The starting design was a 118-residue nanobody modelled against a DUF86 domain-containing protein from Armatimonadota.

Target sequence: MRPETAAALFDMSRAAERIAEVMYGVTLEGFRSQWIIQSAVERQFEILGEALVRVREFERPIYERIPDAAKIIGLRNIIIHGYDSVDPAILWAIVEDRLGELRALLEALLEEARKQGL

Starting nanobody: QVQLQESGGGLVQPGGSLRLSCAASGSTSGILLMGWYRQVPGKERELVATISRKGDVYFADSARGRFTISRGNAKNTVYLQMNNLKPEDTAVYYCWSFKGWDNFRKTWGQGTQVTVSS

Here is the predicted structure of the unmutated complex.
């Protein structure tokens, strides 16, 4: 694994951890009513998606191991270009049902990097 | 693809009740959210209720306390129980669903008419 790839994976993992922290114990109704939490989650998804673009650029075989990678980048593009706001319920559901799998995969990939001295 | 079919609409007197059903078919594995919007002619669709795969719910203020939302045993069917109906509840009711990371857009049903009138 290249050092640049490992750094990008770390940035993704840190962003995903921040999402998990801010969303801990947050209900669908709570998320929908709290624009500050929504903004924080959106910003971290932007950071996560941007780092994933770097993983694709630096090391495509690692990128191809990340399920739904193109869709994660797609979310970043929607947030950045902002013409259609993402329904808060959709963001909440993605965090609730999908973020955990992504975090576990990122941790496994970072463990591989550590074993290589990265 | 997911297909959605609503049923249970009709004419009811003020103070009456209706139960709407929405059945999802096709590629239903991975549906994270289902719910209801409604539309009065000449106005934008408005949220009525949302339910997550795990049963977390959200209601718009206009529905809170009068409507309940639930999922069937297979979790591919959603029900909207509407009690104490008022003339302002008259609208076309649309079922919707959201599936995973898929394009961040809702899938919509064809709608069912609810009319609350003498």

Residues are numbered sequentially along each chain, not by an antibody scheme. All structures were computed, and every change in binding is a model's prediction of interface quality, not a measurement.

The nanobody lay against a mostly helical surface. Its CDR1 residues Leu32 and Leu33 met around target Ala93, while CDR2 covered target Leu28, Glu29, Arg32 and Trp92. In CDR3, Phe98, Trp101 and Phe104 converged on target Ile94. Binder Arg53, Lys54, Arg64 and Lys106 formed salt bridges with target Asp97, Glu96, Glu29 and Asp87, respectively.

## Ser52 to Ala

The variant with binder Ser52 to Ala showed about the same predicted affinity. Both side chains rested against target Trp92, suggesting that the hydroxyl contributed little. The starting sequence remained the working design.

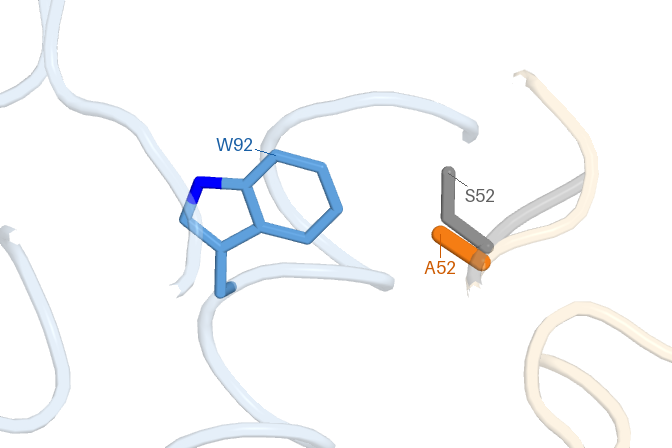
Ser52 to Ala beside target Trp92, with the old side chain gray, the new one orange and target residues blue. Dashes in these pictures mark polar contacts in a single prediction; the text follows the consensus of the predictions, so the two can differ.

## Leu33 to Ser

With binder Leu33 to Ser, the modelled complex weakened sharply, and no reliable pose emerged. Leucine had covered target Ala89, Ile90 and Ala93, a nonpolar patch that a small polar residue probably could not fill. Leu33 stayed.

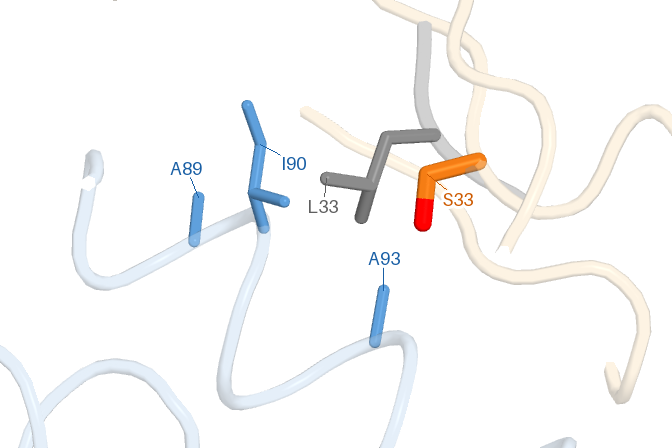
Leu33 to Ser, with target Ala89, Ile90 and Ala93.

## Lys54 to Arg

Changing binder Lys54 to Arg made little difference to predicted binding. The salt bridge to target Glu96 gave way to glancing contact with Glu96 and Asp97, so that bridge seemed dispensable. The replacement was not kept.

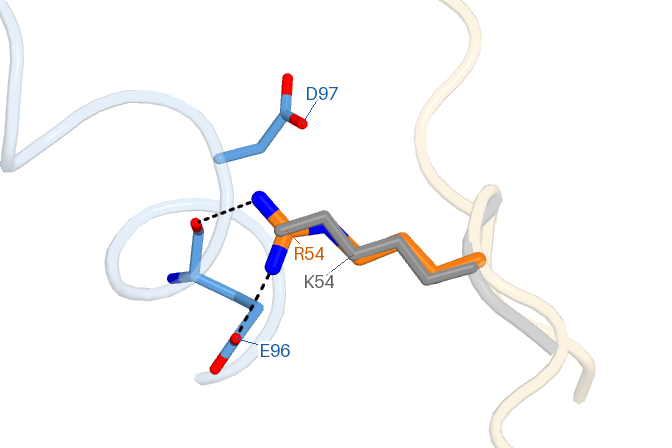
Lys54 to Arg, with target Glu96 and Asp97.

## Leu33 to Met and Tyr58 to Phe

For binder Leu33 to Met with Tyr58 to Phe, the model predicted impaired binding. Methionine reached target Leu28 and Trp92 but left Ile90, and binder Thr50 lost Leu28. Phe58 kept tyrosine's contacts. The shifted packing around Met33 may have been the cost, though neither replacement was isolated. Both were dropped.

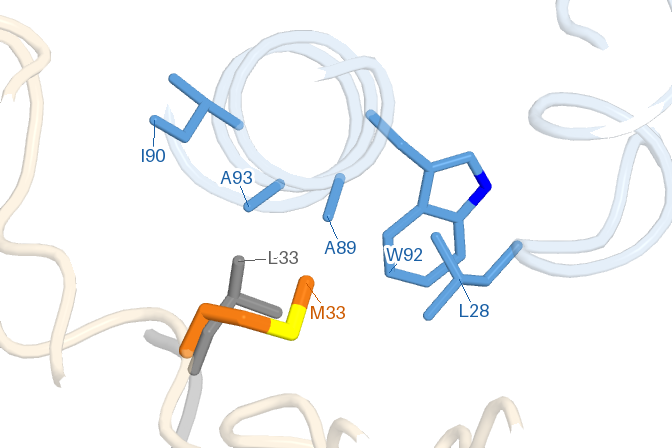
Leu33 to Met, with target Leu28, Ala89, Ile90, Trp92 and Ala93.

## Ser52 to Met

Introduced into the binder, Ser52 to Met greatly impaired predicted binding and left no dependable pose. Since alanine had been tolerated, the space beside target Trp92 was probably too tight for a long side chain. Ser52 remained.

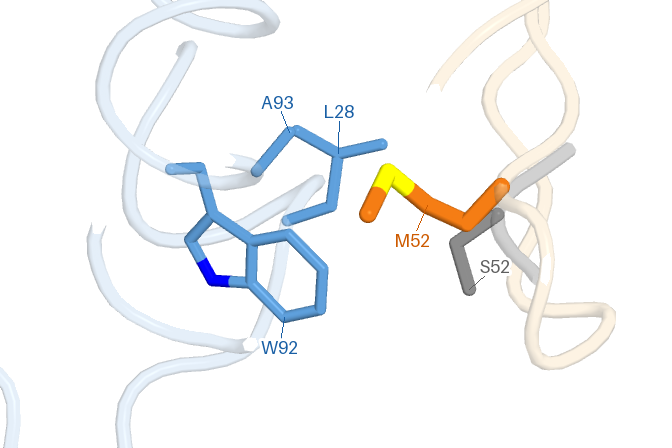
Ser52 to Met, with target Leu28, Trp92 and Ala93.

## Leu33 to Val

The variant with binder Leu33 to Val lost predicted affinity and was set aside. The shorter valine only grazed target Ala89 and Ala93 and missed Ile90. This patch apparently required leucine's reach and shape as well as its nonpolar character.

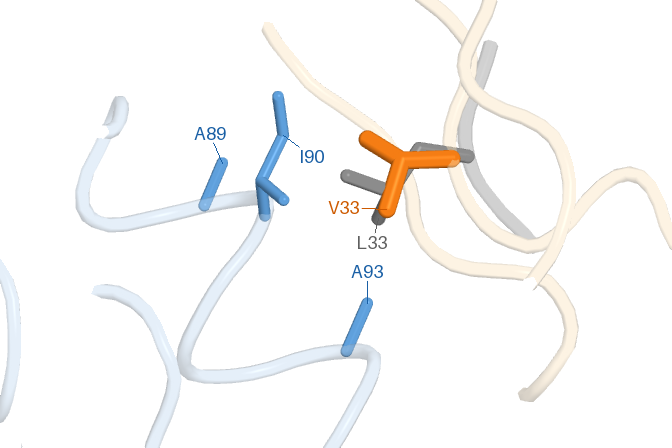
Leu33 to Val, with target Ala89, Ile90 and Ala93.

## Thr50 to Ser and Gly100 to Pro

With binder Thr50 to Ser and Gly100 to Pro, the computed complex became much weaker and could not be placed with confidence. Serine removed a methyl group from a residue touching target Leu28, while proline may have constrained CDR3. Either could have been responsible, and neither was kept.

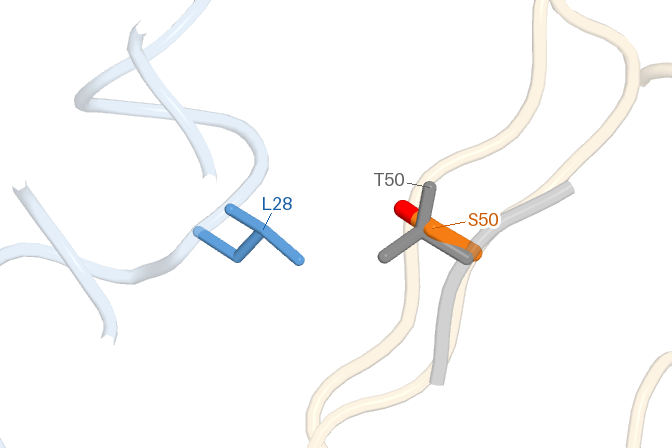
Thr50 to Ser, with target Leu28.

## Gly100 to Leu

Changing binder Gly100 to Leu made the nanobody bind better in the model. Glycine had only brushed target Ile94 and Arg98, whereas leucine lay against Arg98, whose long stem offers nonpolar surface. Binder Trp101 lost contact with that arginine, and binder Arg53 no longer sat near it, possibly easing repulsion. This became the working design.

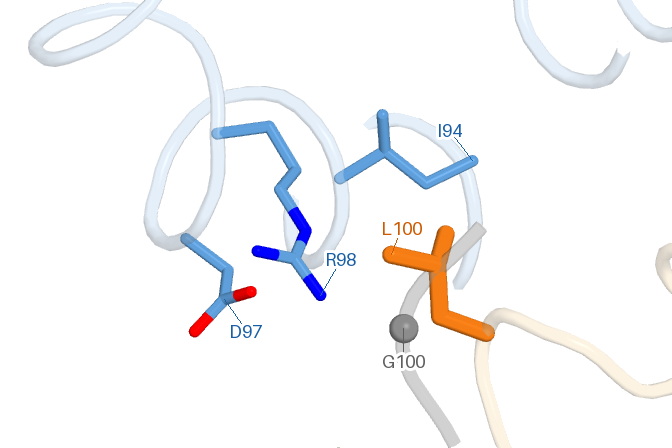
Gly100 to Leu, with target Ile94, Asp97 and Arg98.

## Lys106 to Ala

For binder Lys106 to Ala, the prediction was severely impaired binding, with no trustworthy pose. Lysine had both leaned on target Asp87 and paired with its charge. Alanine could supply neither the reach nor the charge, which suggested that this pairing was an anchor. Lys106 was retained.

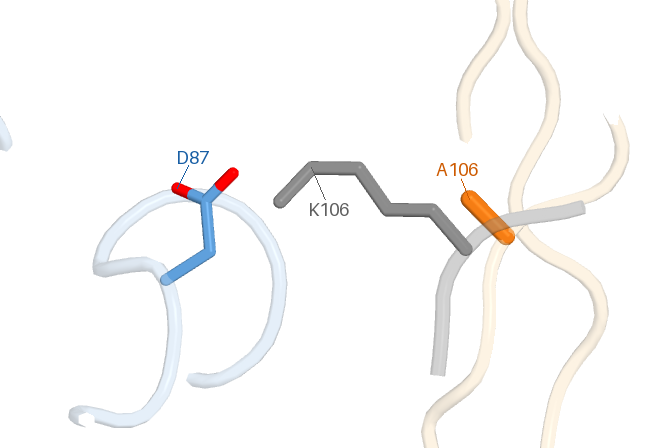
Lys106 to Ala, with target Asp87.

## Leu32 to Asn

Binder Leu32 to Asn impaired predicted binding and was discarded. Asparagine hydrogen-bonded to target Asp97 but gave up leucine's packing against Ala93 and Asp97, and binder Phe98 lost target Ile94. The new bond apparently did not repay the lost nonpolar contact.

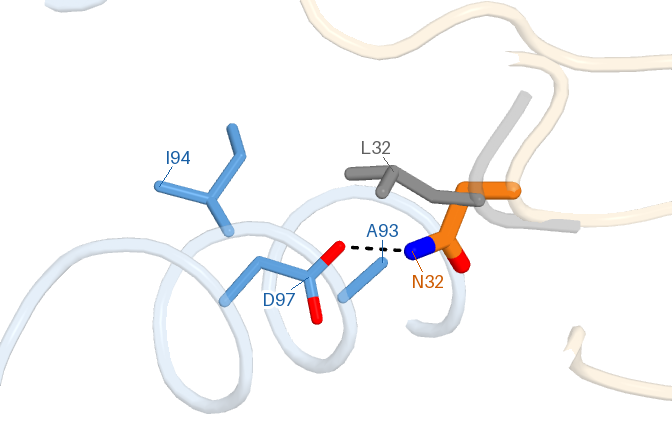
Leu32 to Asn, with target Ala93, Ile94 and Asp97.

## Tyr58 to Phe and Phe104 to Gly

The variant combining binder Tyr58 to Phe and Phe104 to Gly had lower predicted affinity. Phe58 preserved the existing contacts, but Gly104 merely skimmed target Ile78 and Ile90, where the ring had covered Gly74, Leu75, Ile78 and Ile94. Losing the ring was the likelier cause, though it was not tested alone. Neither replacement was kept.

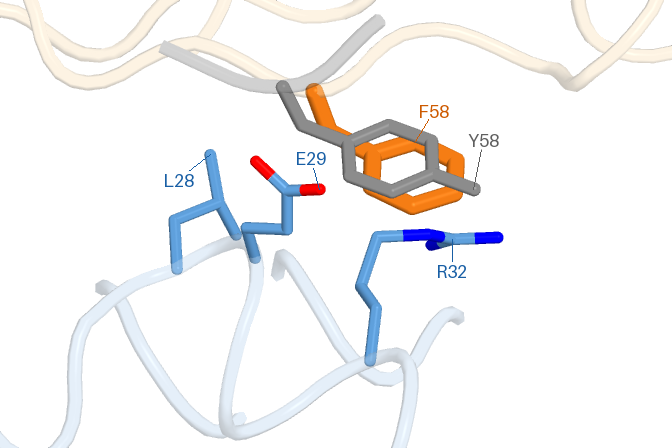
Tyr58 to Phe, with target Leu28, Glu29 and Arg32.

## Phe98 to Tyr and Lys99 to Arg

With binder Phe98 to Tyr and Lys99 to Arg, the modelled complex strengthened. Tyr98 held target Ile90 but not Ile94 in this model, and neither residue at binder position 99 touched the target consistently. The contacts did not explain the gain. Both replacements entered the working design.

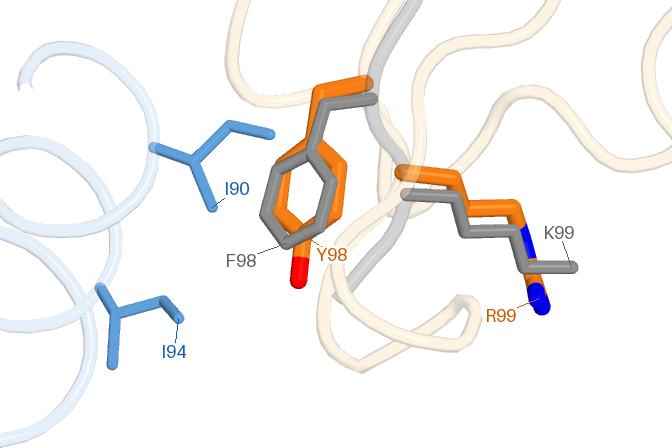
Phe98 to Tyr and Lys99 to Arg, with target Ile90 and Ile94.

## Tyr98 to Ser and Leu100 to Phe

Together, binder Tyr98 to Ser and Leu100 to Phe made predicted binding far worse. Ser98 still touched target Ile90 and Phe100 added Asp68 to its Arg98 contact, but binder Leu47 lost target Arg32 and binder Phe104 lost target Gly74. Redistributing bulk within CDR3 may have unsettled the fit. The pair was dropped.

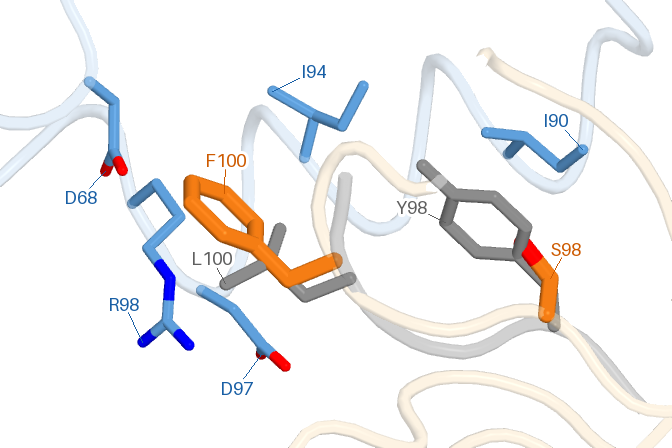
Leu100 to Phe and Tyr98 to Ser, with target Asp68, Ile90, Ile94, Asp97 and Arg98.

## Leu32 to Gln

For binder Leu32 to Gln, the model predicted poorer binding. Glutamine lay against target Asp97 and hydrogen-bonded to it but lost Ala93, and the salt bridge from binder Arg53 to Asp97 disappeared. As with asparagine, an amide seemed a poor trade for nonpolar packing. Leu32 stayed.

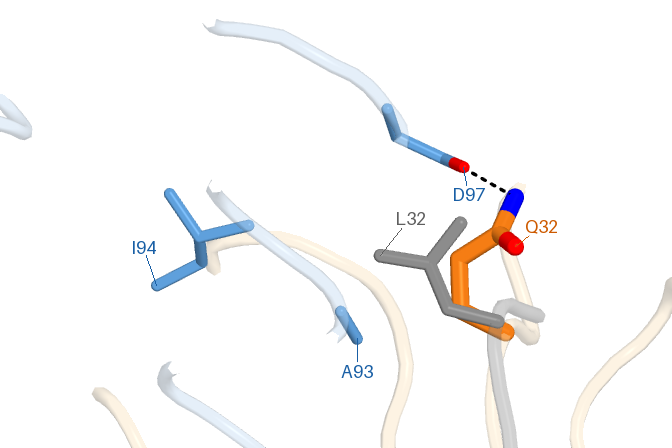
Leu32 to Gln, with target Ala93, Ile94 and Asp97.

## Tyr58 to Lys and Phe104 to Ala

Introduced together, binder Tyr58 to Lys and Phe104 to Ala badly impaired predicted binding, leaving no credible pose. Lysine would bring positive charge near target Arg32, and alanine would uncover the patch around target Leu75 and Ile78. Their effects could not be separated, and neither was adopted.

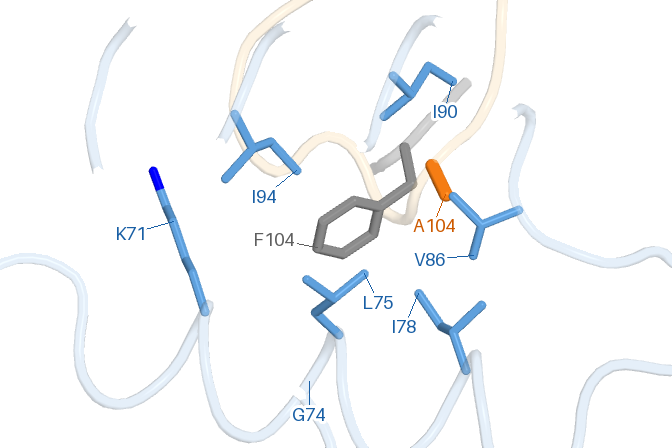
Phe104 to Ala, with target Lys71, Gly74, Leu75, Ile78, Val86, Ile90 and Ile94.

## Tyr58 to Glu

The variant with binder Tyr58 to Glu gained predicted affinity. Glutamate kept the contacts with target Leu28, Glu29 and Arg32 and added a salt bridge to Arg32, the probable source of the gain. Binder Tyr37 also formed a hydrogen bond to target Asp87, and binder Asp56 reached Leu28, while Ser52 eased away from target Trp92. Glu58 joined the working design.

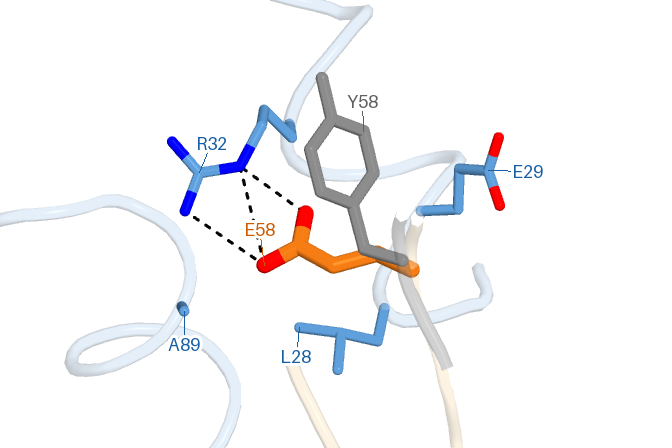
Tyr58 to Glu, with target Leu28, Glu29, Arg32 and Ala89.

## Ser52 to Trp and Tyr98 to Val

With binder Ser52 to Trp and Tyr98 to Val, the predicted complex weakened greatly and had no well-defined pose. Tryptophan probably crowded target Trp92, as methionine seemed to, while valine removed a ring that by then touched both target Ile90 and Ile94. Either may have contributed, and both were discarded.

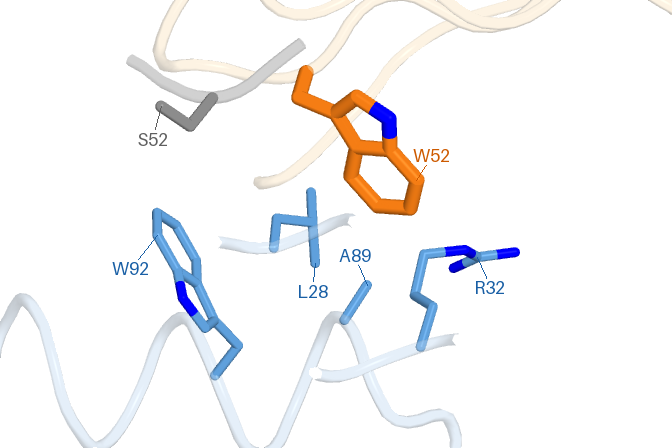
Ser52 to Trp, with target Leu28, Arg32, Ala89 and Trp92.

## Glu58 to Phe

Changing binder Glu58 to Phe made the nanobody bind worse in the model. The ring touched the same target residues but could not form the salt bridge to Arg32. The hydrogen bond from binder Tyr37 to target Asp87 also vanished. This supported a role for negative charge here, and Glu58 was retained.

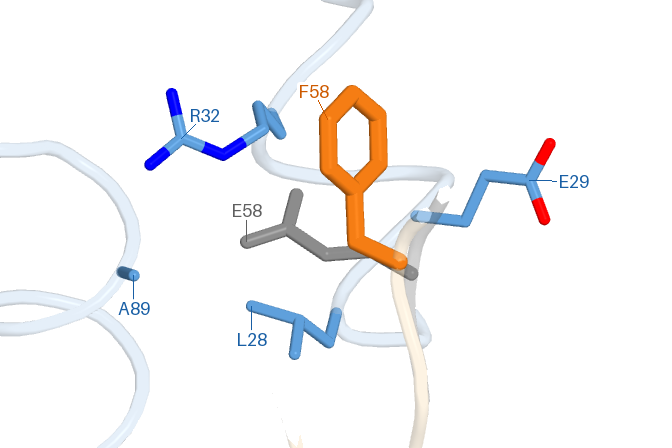
Glu58 to Phe, with target Leu28, Glu29, Arg32 and Ala89.

## The final design

The best design overall carried Tyr58 to Glu, Phe98 to Tyr, Lys99 to Arg and Gly100 to Leu. It was predicted to bind far better than the starting nanobody, with a confidently modelled interface.

Final nanobody: QVQLQESGGGLVQPGGSLRLSCAASGSTSGILLMGWYRQVPGKERELVATISRKGDVEFADSARGRFTISRGNAKNTVYLQMNNLKPEDTAVYYCWSYRLWDNFRKTWGQGTQVTVSS

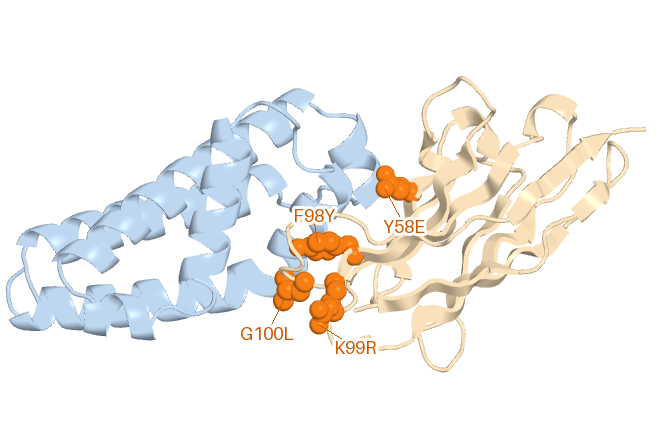
The whole final complex, with the target pale blue, the binder pale orange and side chains that differ from the start as orange spheres.

## What the target wants

The predictions favored nonpolar coverage of target Ala89, Ile90, Ala93 and Ile94. Leucine suited binder positions 32 and 33, and also position 100 against target Arg98. Rings at binder positions 98 and 104 appeared to suit the isoleucine-rich surface, although they were only ever removed alongside other replacements. Binder Trp101, which ended up spanning target Asp68, Lys71, Ile94 and Arg98, was never varied.

Around that core, the models favored glutamate at binder position 58 facing target Arg32, and lysine at 106 facing target Asp87. Binder position 54 tolerated arginine, while position 52 did best with a small residue such as serine or alanine. The predictions argued against bulk at 52, amides at 32, shorter side chains at 33, and giving up the charge at 58 or 106.